The starting design is an 84-residue minibinder that lays two helices against its target, an acylphosphatase from Chalcidoidea.

Target sequence: MASDDPLAHEPLVSVEFEVYGKVQGCSFTKYVRELCQRLGIVGWVKNSKTGTIVGKMQGPQALIDQMAQWLSTVGSPESEIHHCEFKDLCTVTKPGYKGFAVRF

Starting design: NEEGGGESEEERLERAIRREKIKIRLLSGFIKYDIQRIELLLKEPDLSIESIEEIIDAIEFIIGLLRQKRRFEKILIELLRRRQ

Co-folded model of the target and the binder:
């Protein structure tokens, strides 16, 4: 960065997640979409065929950290989170998605 | 204080307290974002059916978050009582 201001830019973080537990059938994907859209995080989420919630999210580090904490601790109202895995953590120069969507 | 090869009961209690505080802080922040969204929609000069539907959806979402927050607050109170 040519600027001397260390807060001028924050690189976008990209990460894939998988949430294990009693996490399907409790509007989990709706809550992920709503929270991510409100935070300006882009990506997608879906119910996997193995009973987990999987997805990918991209945004500023601080907001990704908040969402990761939510995925690992809170979840949707009726969910029971046993474990959350994160993979393919990297930085990107621009978002790979226009918004945040539930996939099927 | 006695320290063993693992986490003591006091350390487990403090970790549980911190975890509940994190959950409550996260939910409080998300609720504030949703309230701000409602305020913006209410400033539109002619509230459309679509804007009213968005407000209703936001309110229902906030209610869900508040119910979760209340549950975690009750758990936190129980943990704090055990600490005294």
């Amino acid at each position: 960065m040519a600027s001397d201001d260390p807060l001028a830019h924050e690189p976008l973080v990209s990460v894939e997640f998988e949430v294990y537990g009693k996490v399907q059938g409790c509007s989990f994907t709706k809550y992920v979409r709503e929270l991510c859209q409100r935070l300006g995080i882009v990506g997608w989420v879906k119910n996997s065929k193995t009973g987990t919630i999987v997805g990918k999210m991209q945004g500023p580090q601080a907001l990704i950290d908040q969402m990761a904490q939510w995925l690992s601790t809170v979840g949707s109202p009726e969910s029971e989170i046993h474990h959350c895995e994160f993979k393919d953590l990297c930085t990107v120069t621009k978002p790979g998605y226009k918004g945040f969507a539930v996939r099927f | 204080n006695e320290e063993g090869g693992g986490e003591s009961e006091e350390e487990r209690l403090e970790r549980a307290i911190r975890r509940e505080k994190i959950k409550i802080r996260l939910l409080s922040g998300f609720i504030k974002y949703d309230i701000q969204r409602i305020e913006l929609l209410l400033k539109e000069p002619d509230l459309s059916i679509e804007s009213i539907e968005e407000i209703i959806d936001a309110i229902e979402f906030i209610i869900g978050l508040l119910r979760q927050k209340r549950r975690f607050e009750k758990i936190l109170i129980e943990l704090l009582r055990r600490r005294q």

On the binder's first helix, Phe30 sits against the target's Leu35, Leu39 and Trp70, Asp34 pairs with the target's Arg38, and earlier turns meet the target between Gln66 and Val74. The second helix reaches the target's Tyr31 and the loop around Pro77. All structures and binding effects here are computational judgments from a structure prediction model, not measurements.

Mutations are always in the binder. Each variant is made from the baseline, the best design so far, and its mutations carry forward only if it is predicted to bind better.

## Variant 1

What happens with glutamate in place of Asp34 and leucine in place of Gln68? Asp34 pairs with target Arg38, while Gln68 touches target Pro77 and hydrogen-bonds to the backbone of target Gly75.

Result: A large predicted loss. Glutamate keeps the salt bridge but not the packing, and binder Tyr33 loses target Leu39. Leucine still meets Pro77, but its side chain cannot hydrogen-bond, which probably contributes.

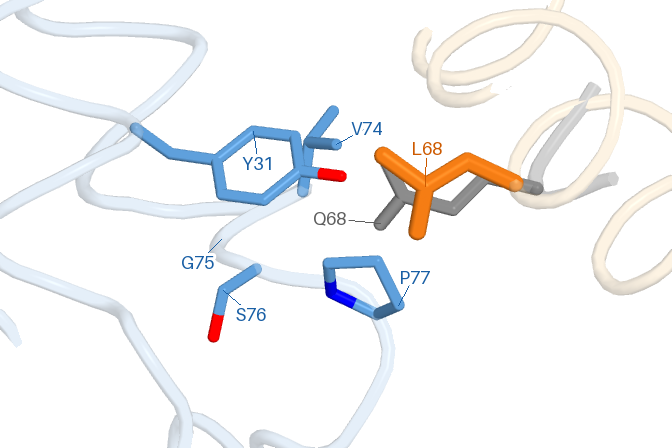
Leucine in place of Gln68 near target Gly75 and Pro77, with the old side chain gray, the new one orange and target residues blue. Here and below, any dashes link polar atoms that lie close in one sampled model; the text follows the consensus of the predictions, so the two can differ.

## Variant 2

How does glutamate fare in place of both Phe30 and Asp34? Phe30 rests on target Leu35, Leu39 and Trp70, and Asp34 on target Arg38.

Result: The modelled interface deteriorates sharply. No reliable pose emerges, plausibly because a charged group is costly to bury in a hydrophobic patch.

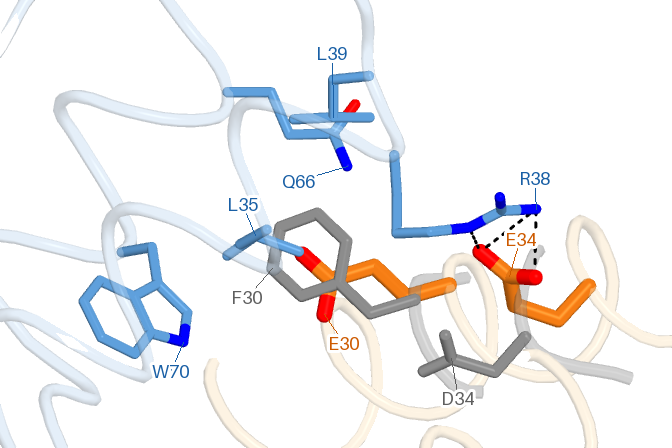
Glutamate in place of Phe30 and Asp34, near target Leu35, Arg38, Leu39 and Trp70.

## Variant 3

What about leucine in place of Tyr33 and aspartate in place of Ala58? Tyr33 lies against target Leu39, and Ala58 just reaches target Arg38.

Result: A predicted gain makes this the baseline. Leu33 only grazes Leu39, while Asp58 forms a salt bridge with Arg38. That pairing may help, though neither mutation is tested alone.

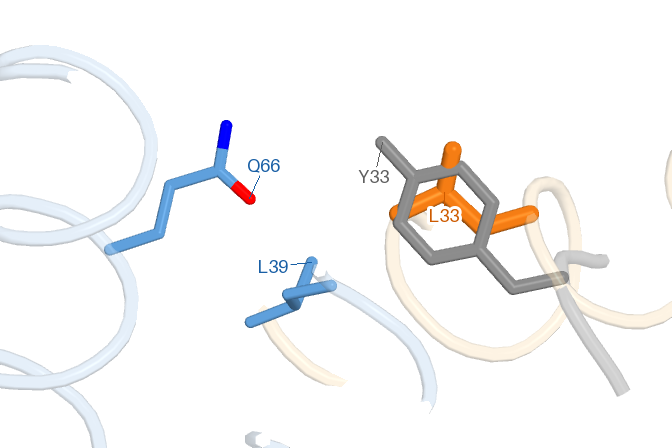
Leucine in place of Tyr33, near target Leu39 and Gln66.

## Variant 4

What follows from proline in place of Phe30 and arginine in place of Asp58? Phe30 covers the target's hydrophobic patch, and Asp58 pairs with target Arg38.

Result: The variant is predicted to bind worse. Proline retains only target Leu35, Arg58 puts a positive charge beside Arg38, and binder Ile22 loses target Gln69. Poorer packing, repulsion and proline's strain on a helix could all contribute.

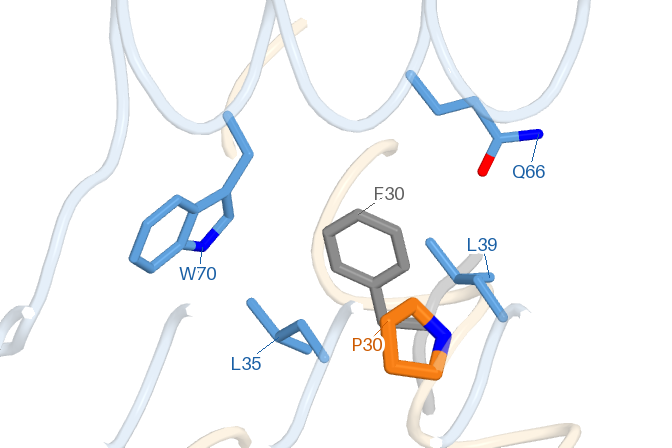
Proline in place of Phe30, near target Leu35, Leu39 and Trp70.

## Variant 5

What do threonine in place of Leu27 and glutamate in place of Arg37 do? Leu27 contacts target Val74, and Arg37 lies against the like-charged target Arg38.

Result: Predicted binding is essentially unchanged. Both new residues merely brush those partners. Relief of repulsion may offset lost packing, or both effects may be small.

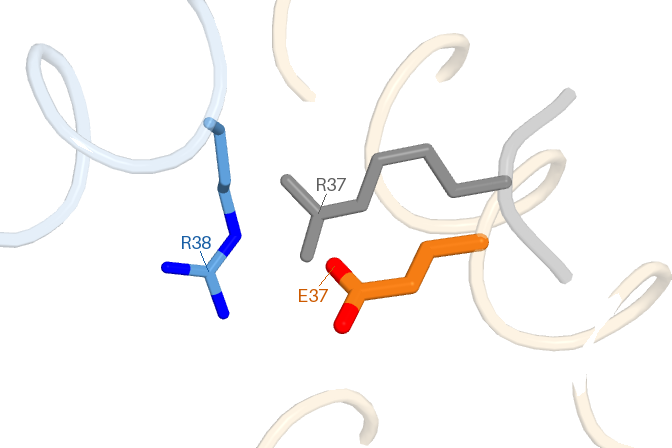
Glutamate in place of Arg37, near target Arg38.

## Variant 6

What comes of asparagine in place of Lys43 and lysine in place of Arg71? Neither original residue touches the target consistently.

Result: The modelled interface holds about level. Asn43 makes no lasting contact and Lys71 only skims target Pro77, suggesting that both positions are peripheral.

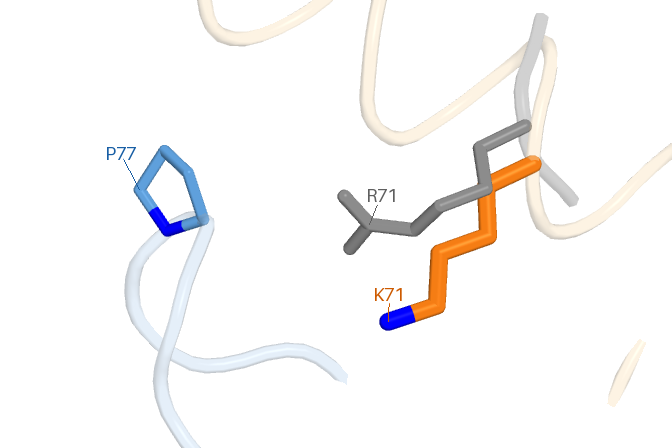
Lysine in place of Arg71, near target Pro77.

## Variant 7

How does the design take glutamine in place of Lys23 and arginine in place of Leu26? Lys23 meets target Thr73 and Val74, and Leu26 meets target Gln66, Gln69 and Trp70.

Result: It is predicted to bind far more weakly. Its placement is too uncertain to assign contacts, but a long, charged arginine may fit poorly beside Trp70.

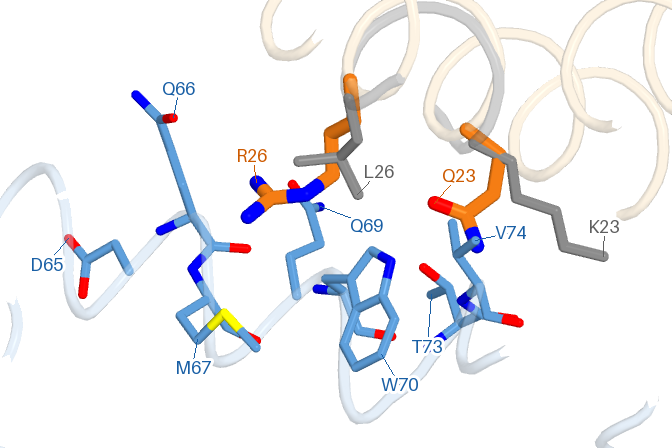
Glutamine in place of Lys23 and arginine in place of Leu26, overlaid on the baseline's pose near target Gln69, Trp70 and Val74.

## Variant 8

What happens with tyrosine in place of Phe61 and methionine in place of Phe72? Phe61 touches target Tyr31, Glu34, Leu35 and Arg38, while Phe72 touches target Val74.

Result: The predicted loss is large, and no dependable pose remains. Tyrosine's added hydroxyl may be hard to accommodate, though the methionine could also be responsible.

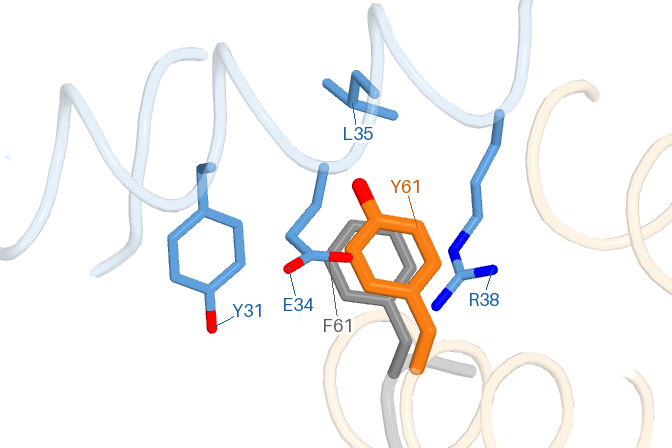
Tyrosine in place of Phe61, near target Tyr31, Glu34, Leu35 and Arg38.

## Variant 9

What about leucine in place of Phe30 and tyrosine in place of Arg37? Phe30 spans target Leu35, Leu39 and Trp70, and Arg37 adjoins target Arg38.

Result: The modelled interface deteriorates greatly. Leucine holds only Leu39, and Tyr37 finds no stable partner. The lost packing suggests that position 30 needs the ring's shape as well as its hydrophobicity.

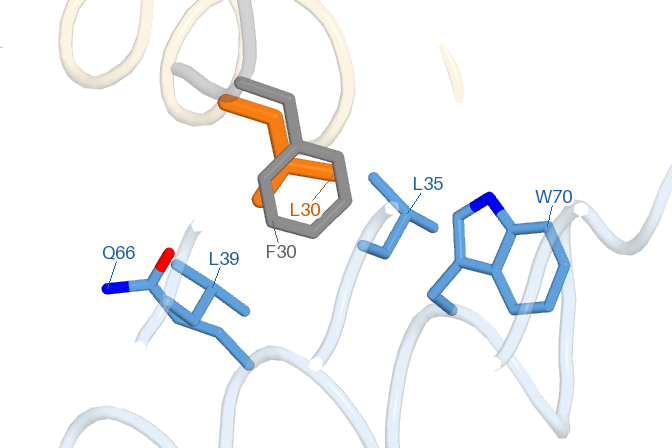
Leucine in place of Phe30, near target Leu35, Leu39 and Trp70.

## Variant 10

What do aspartate in place of Ile22 and lysine in place of Arg37 do? Ile22 rests on target Gln69, and Arg37 on target Arg38.

Result: There is no appreciable predicted change. Asp22 hardly reaches Gln69, and Lys37 keeps a positive charge near Arg38. The packing at position 22 appears dispensable.

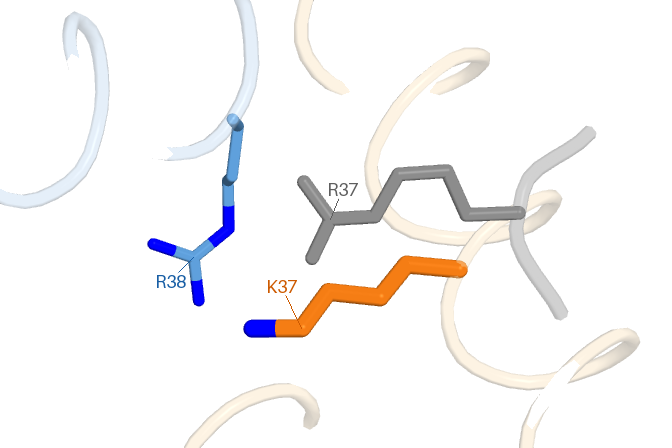
Lysine in place of Arg37, near target Arg38.

## Variant 11

How do tyrosine in place of Arg37 and leucine in place of Asp58 fare? Both original residues meet target Arg38, Arg37 as a like charge and Asp58 through a salt bridge.

Result: The variant is predicted to bind more tightly and becomes the baseline. Tyr37 lies against Arg38, Leu58 grazes target Glu34 and Arg38, and binder Leu65 gains target Tyr31. Binder Phe61 leaves Arg38, while binder Asp34 loses its salt bridge and nears the like-charged target Glu34. New packing apparently outweighs the lost charge pairs, but neither mutation can be credited alone.

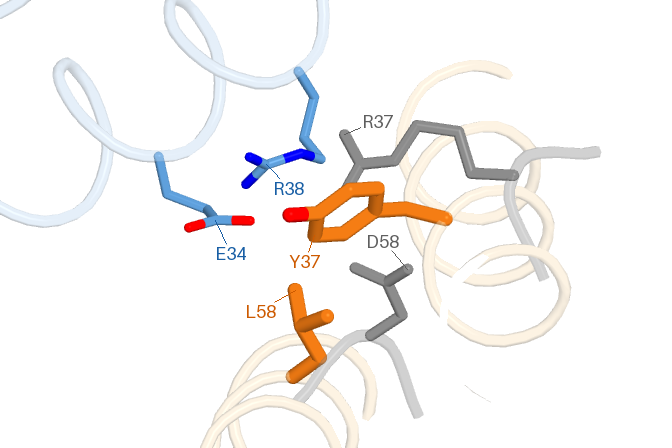
Tyrosine in place of Arg37 and leucine in place of Asp58, near target Glu34 and Arg38.

## Variant 12

What follows from tryptophan in place of Phe30 and leucine in place of Phe72? Phe30 sits on target Leu35, Leu39 and Trp70, and Phe72 on target Val74.

Result: Binding is predicted to be much worse. The new tryptophan misses Leu39 and Leu72 has no steady partner, although binder Asp34 regains its salt bridge to target Arg38. The larger ring may fit the patch poorly.

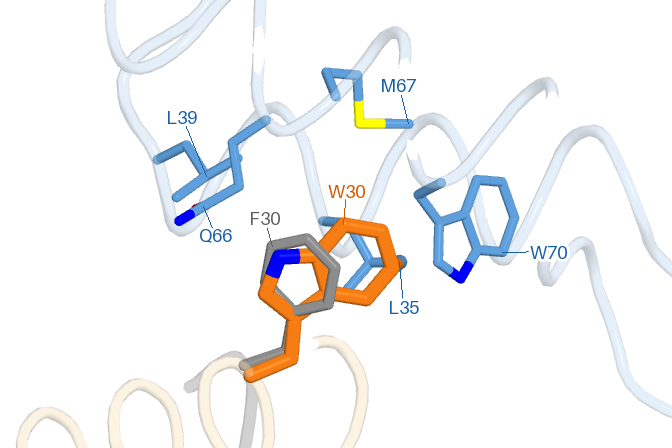
Tryptophan in place of Phe30, near target Leu35, Leu39 and Trp70.

## Variant 13

What comes of histidine in place of Ile22 and phenylalanine in place of Leu27? The original residues touch target Gln69 and Val74, respectively.

Result: A steep predicted loss, with no trustworthy pose. Since both positions tolerated small polar residues earlier, crowding by the rings is a possible cause.

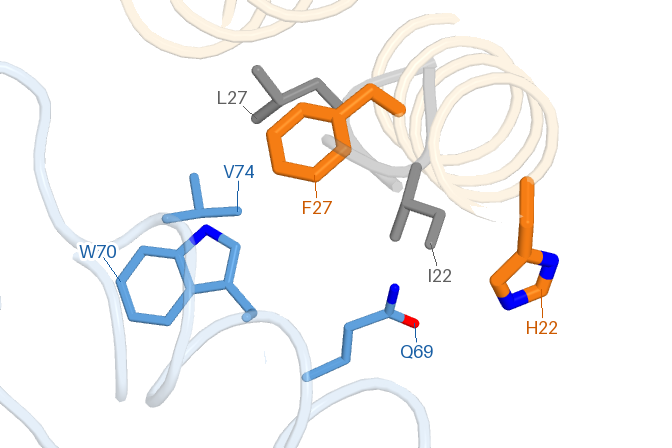
Histidine in place of Ile22 and phenylalanine in place of Leu27, near target Gln69, Trp70 and Val74.

## Variant 14

What happens with methionine in place of both Phe61 and Leu65? Phe61 now contacts target Tyr31, Glu34 and Leu35, and Leu65 also meets Tyr31.

Result: The modelled interface improves, and this becomes the baseline. Met61 lies against target Lys30, Tyr31 and Glu34, with a backbone hydrogen bond to Tyr31, while Met65 touches the target only lightly. Binder Leu33 gains target Arg38, and binder Asp34 and Leu58 settle against target Glu34. Asp34 leaves Arg38, and binder Phe72 leaves target Val74. The flexible methionines may together let the helices seat better.

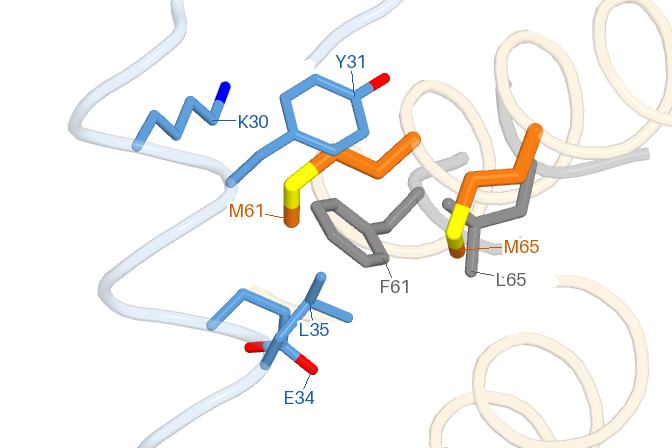
Methionine in place of Phe61 and Leu65, near target Lys30, Tyr31, Glu34 and Leu35.

## Variant 15

What about tyrosine in place of Ile22 and aspartate in place of Leu26? Ile22 meets target Gln69, and Leu26 meets target Gln66, Gln69 and Trp70.

Result: The design is predicted to bind more weakly. Tyr22 keeps Gln69 and binder Phe30 gains Gln66, but Asp26 makes only glancing contacts. A short, charged side chain probably cannot replace leucine's packing.

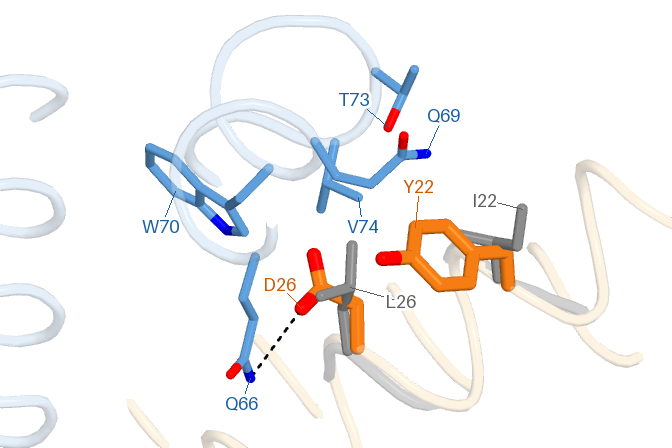
Tyrosine in place of Ile22 and aspartate in place of Leu26, near target Gln66, Gln69 and Trp70.

## Variant 16

How do isoleucine in place of Leu26 and leucine in place of Met61 fare? Leu26 touches target Gln66, Gln69 and Trp70, and Met61 touches target Lys30, Tyr31 and Glu34.

Result: Predicted binding stays about the same. Leu61 preserves methionine's contacts, including the backbone hydrogen bond, and Ile26 trades Gln66 for target Val74. Binder Phe30 gains Gln66, while binder Leu33 loses target Arg38. Similar aliphatic side chains seem interchangeable here.

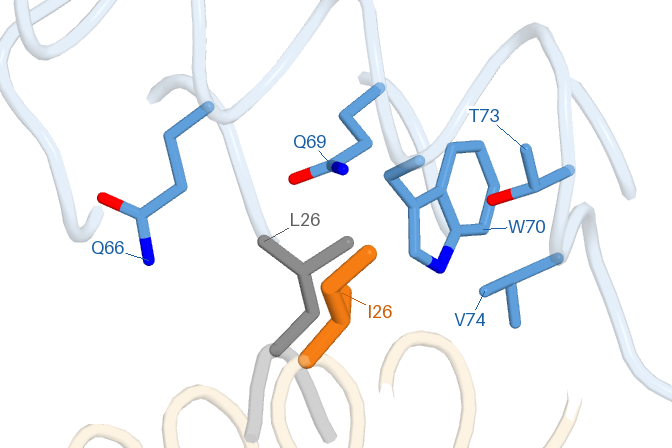
Isoleucine in place of Leu26, near target Gln66, Gln69, Trp70 and Val74.

## What this target wants

The best design is variant 14, which also carries the mutations of variants 3 and 11 and is predicted, with a confidently modelled interface, to bind far better than the start.

Final design: NEEGGGESEEERLERAIRREKIKIRLLSGFIKLDIQYIELLLKEPDLSIESIEEIIDLIEMIIGMLRQKRRFEKILIELLRRRQ

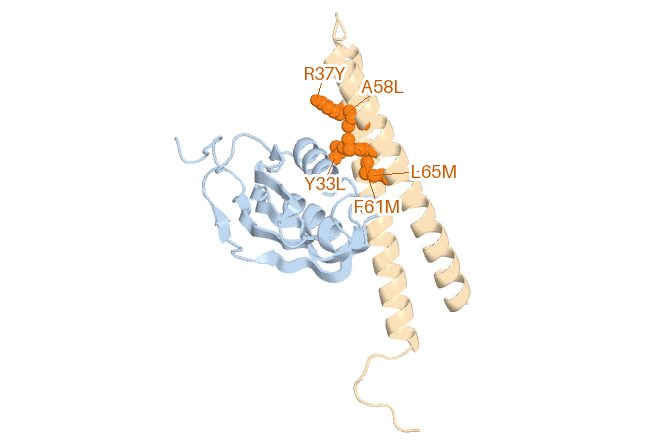
The final complex, with the target pale blue, the binder pale orange and side chains that differ from the start as orange spheres.

Because the mutations come in pairs, preferences at single positions are inferences. The predictions favor phenylalanine at binder position 30, covering target Leu35, Leu39 and Trp70, and leucine or isoleucine at 26, beside Trp70. On the second helix they favor methionine or leucine at 61 against target Tyr31, accompanied by methionine at 65, and glutamine at 68 to hydrogen-bond to the target's loop. Around target Arg38, they prefer binder Tyr37 with Leu58 over the charged residues those replace.

The predictions argue against glutamate, proline, leucine or tryptophan at binder position 30, and against charge at 26. Tyrosine at 61, glutamate at 34, glutamine at 23, replacement of Phe72, and rings at both 22 and 27 also accompany large predicted losses, though their individual shares are unresolved.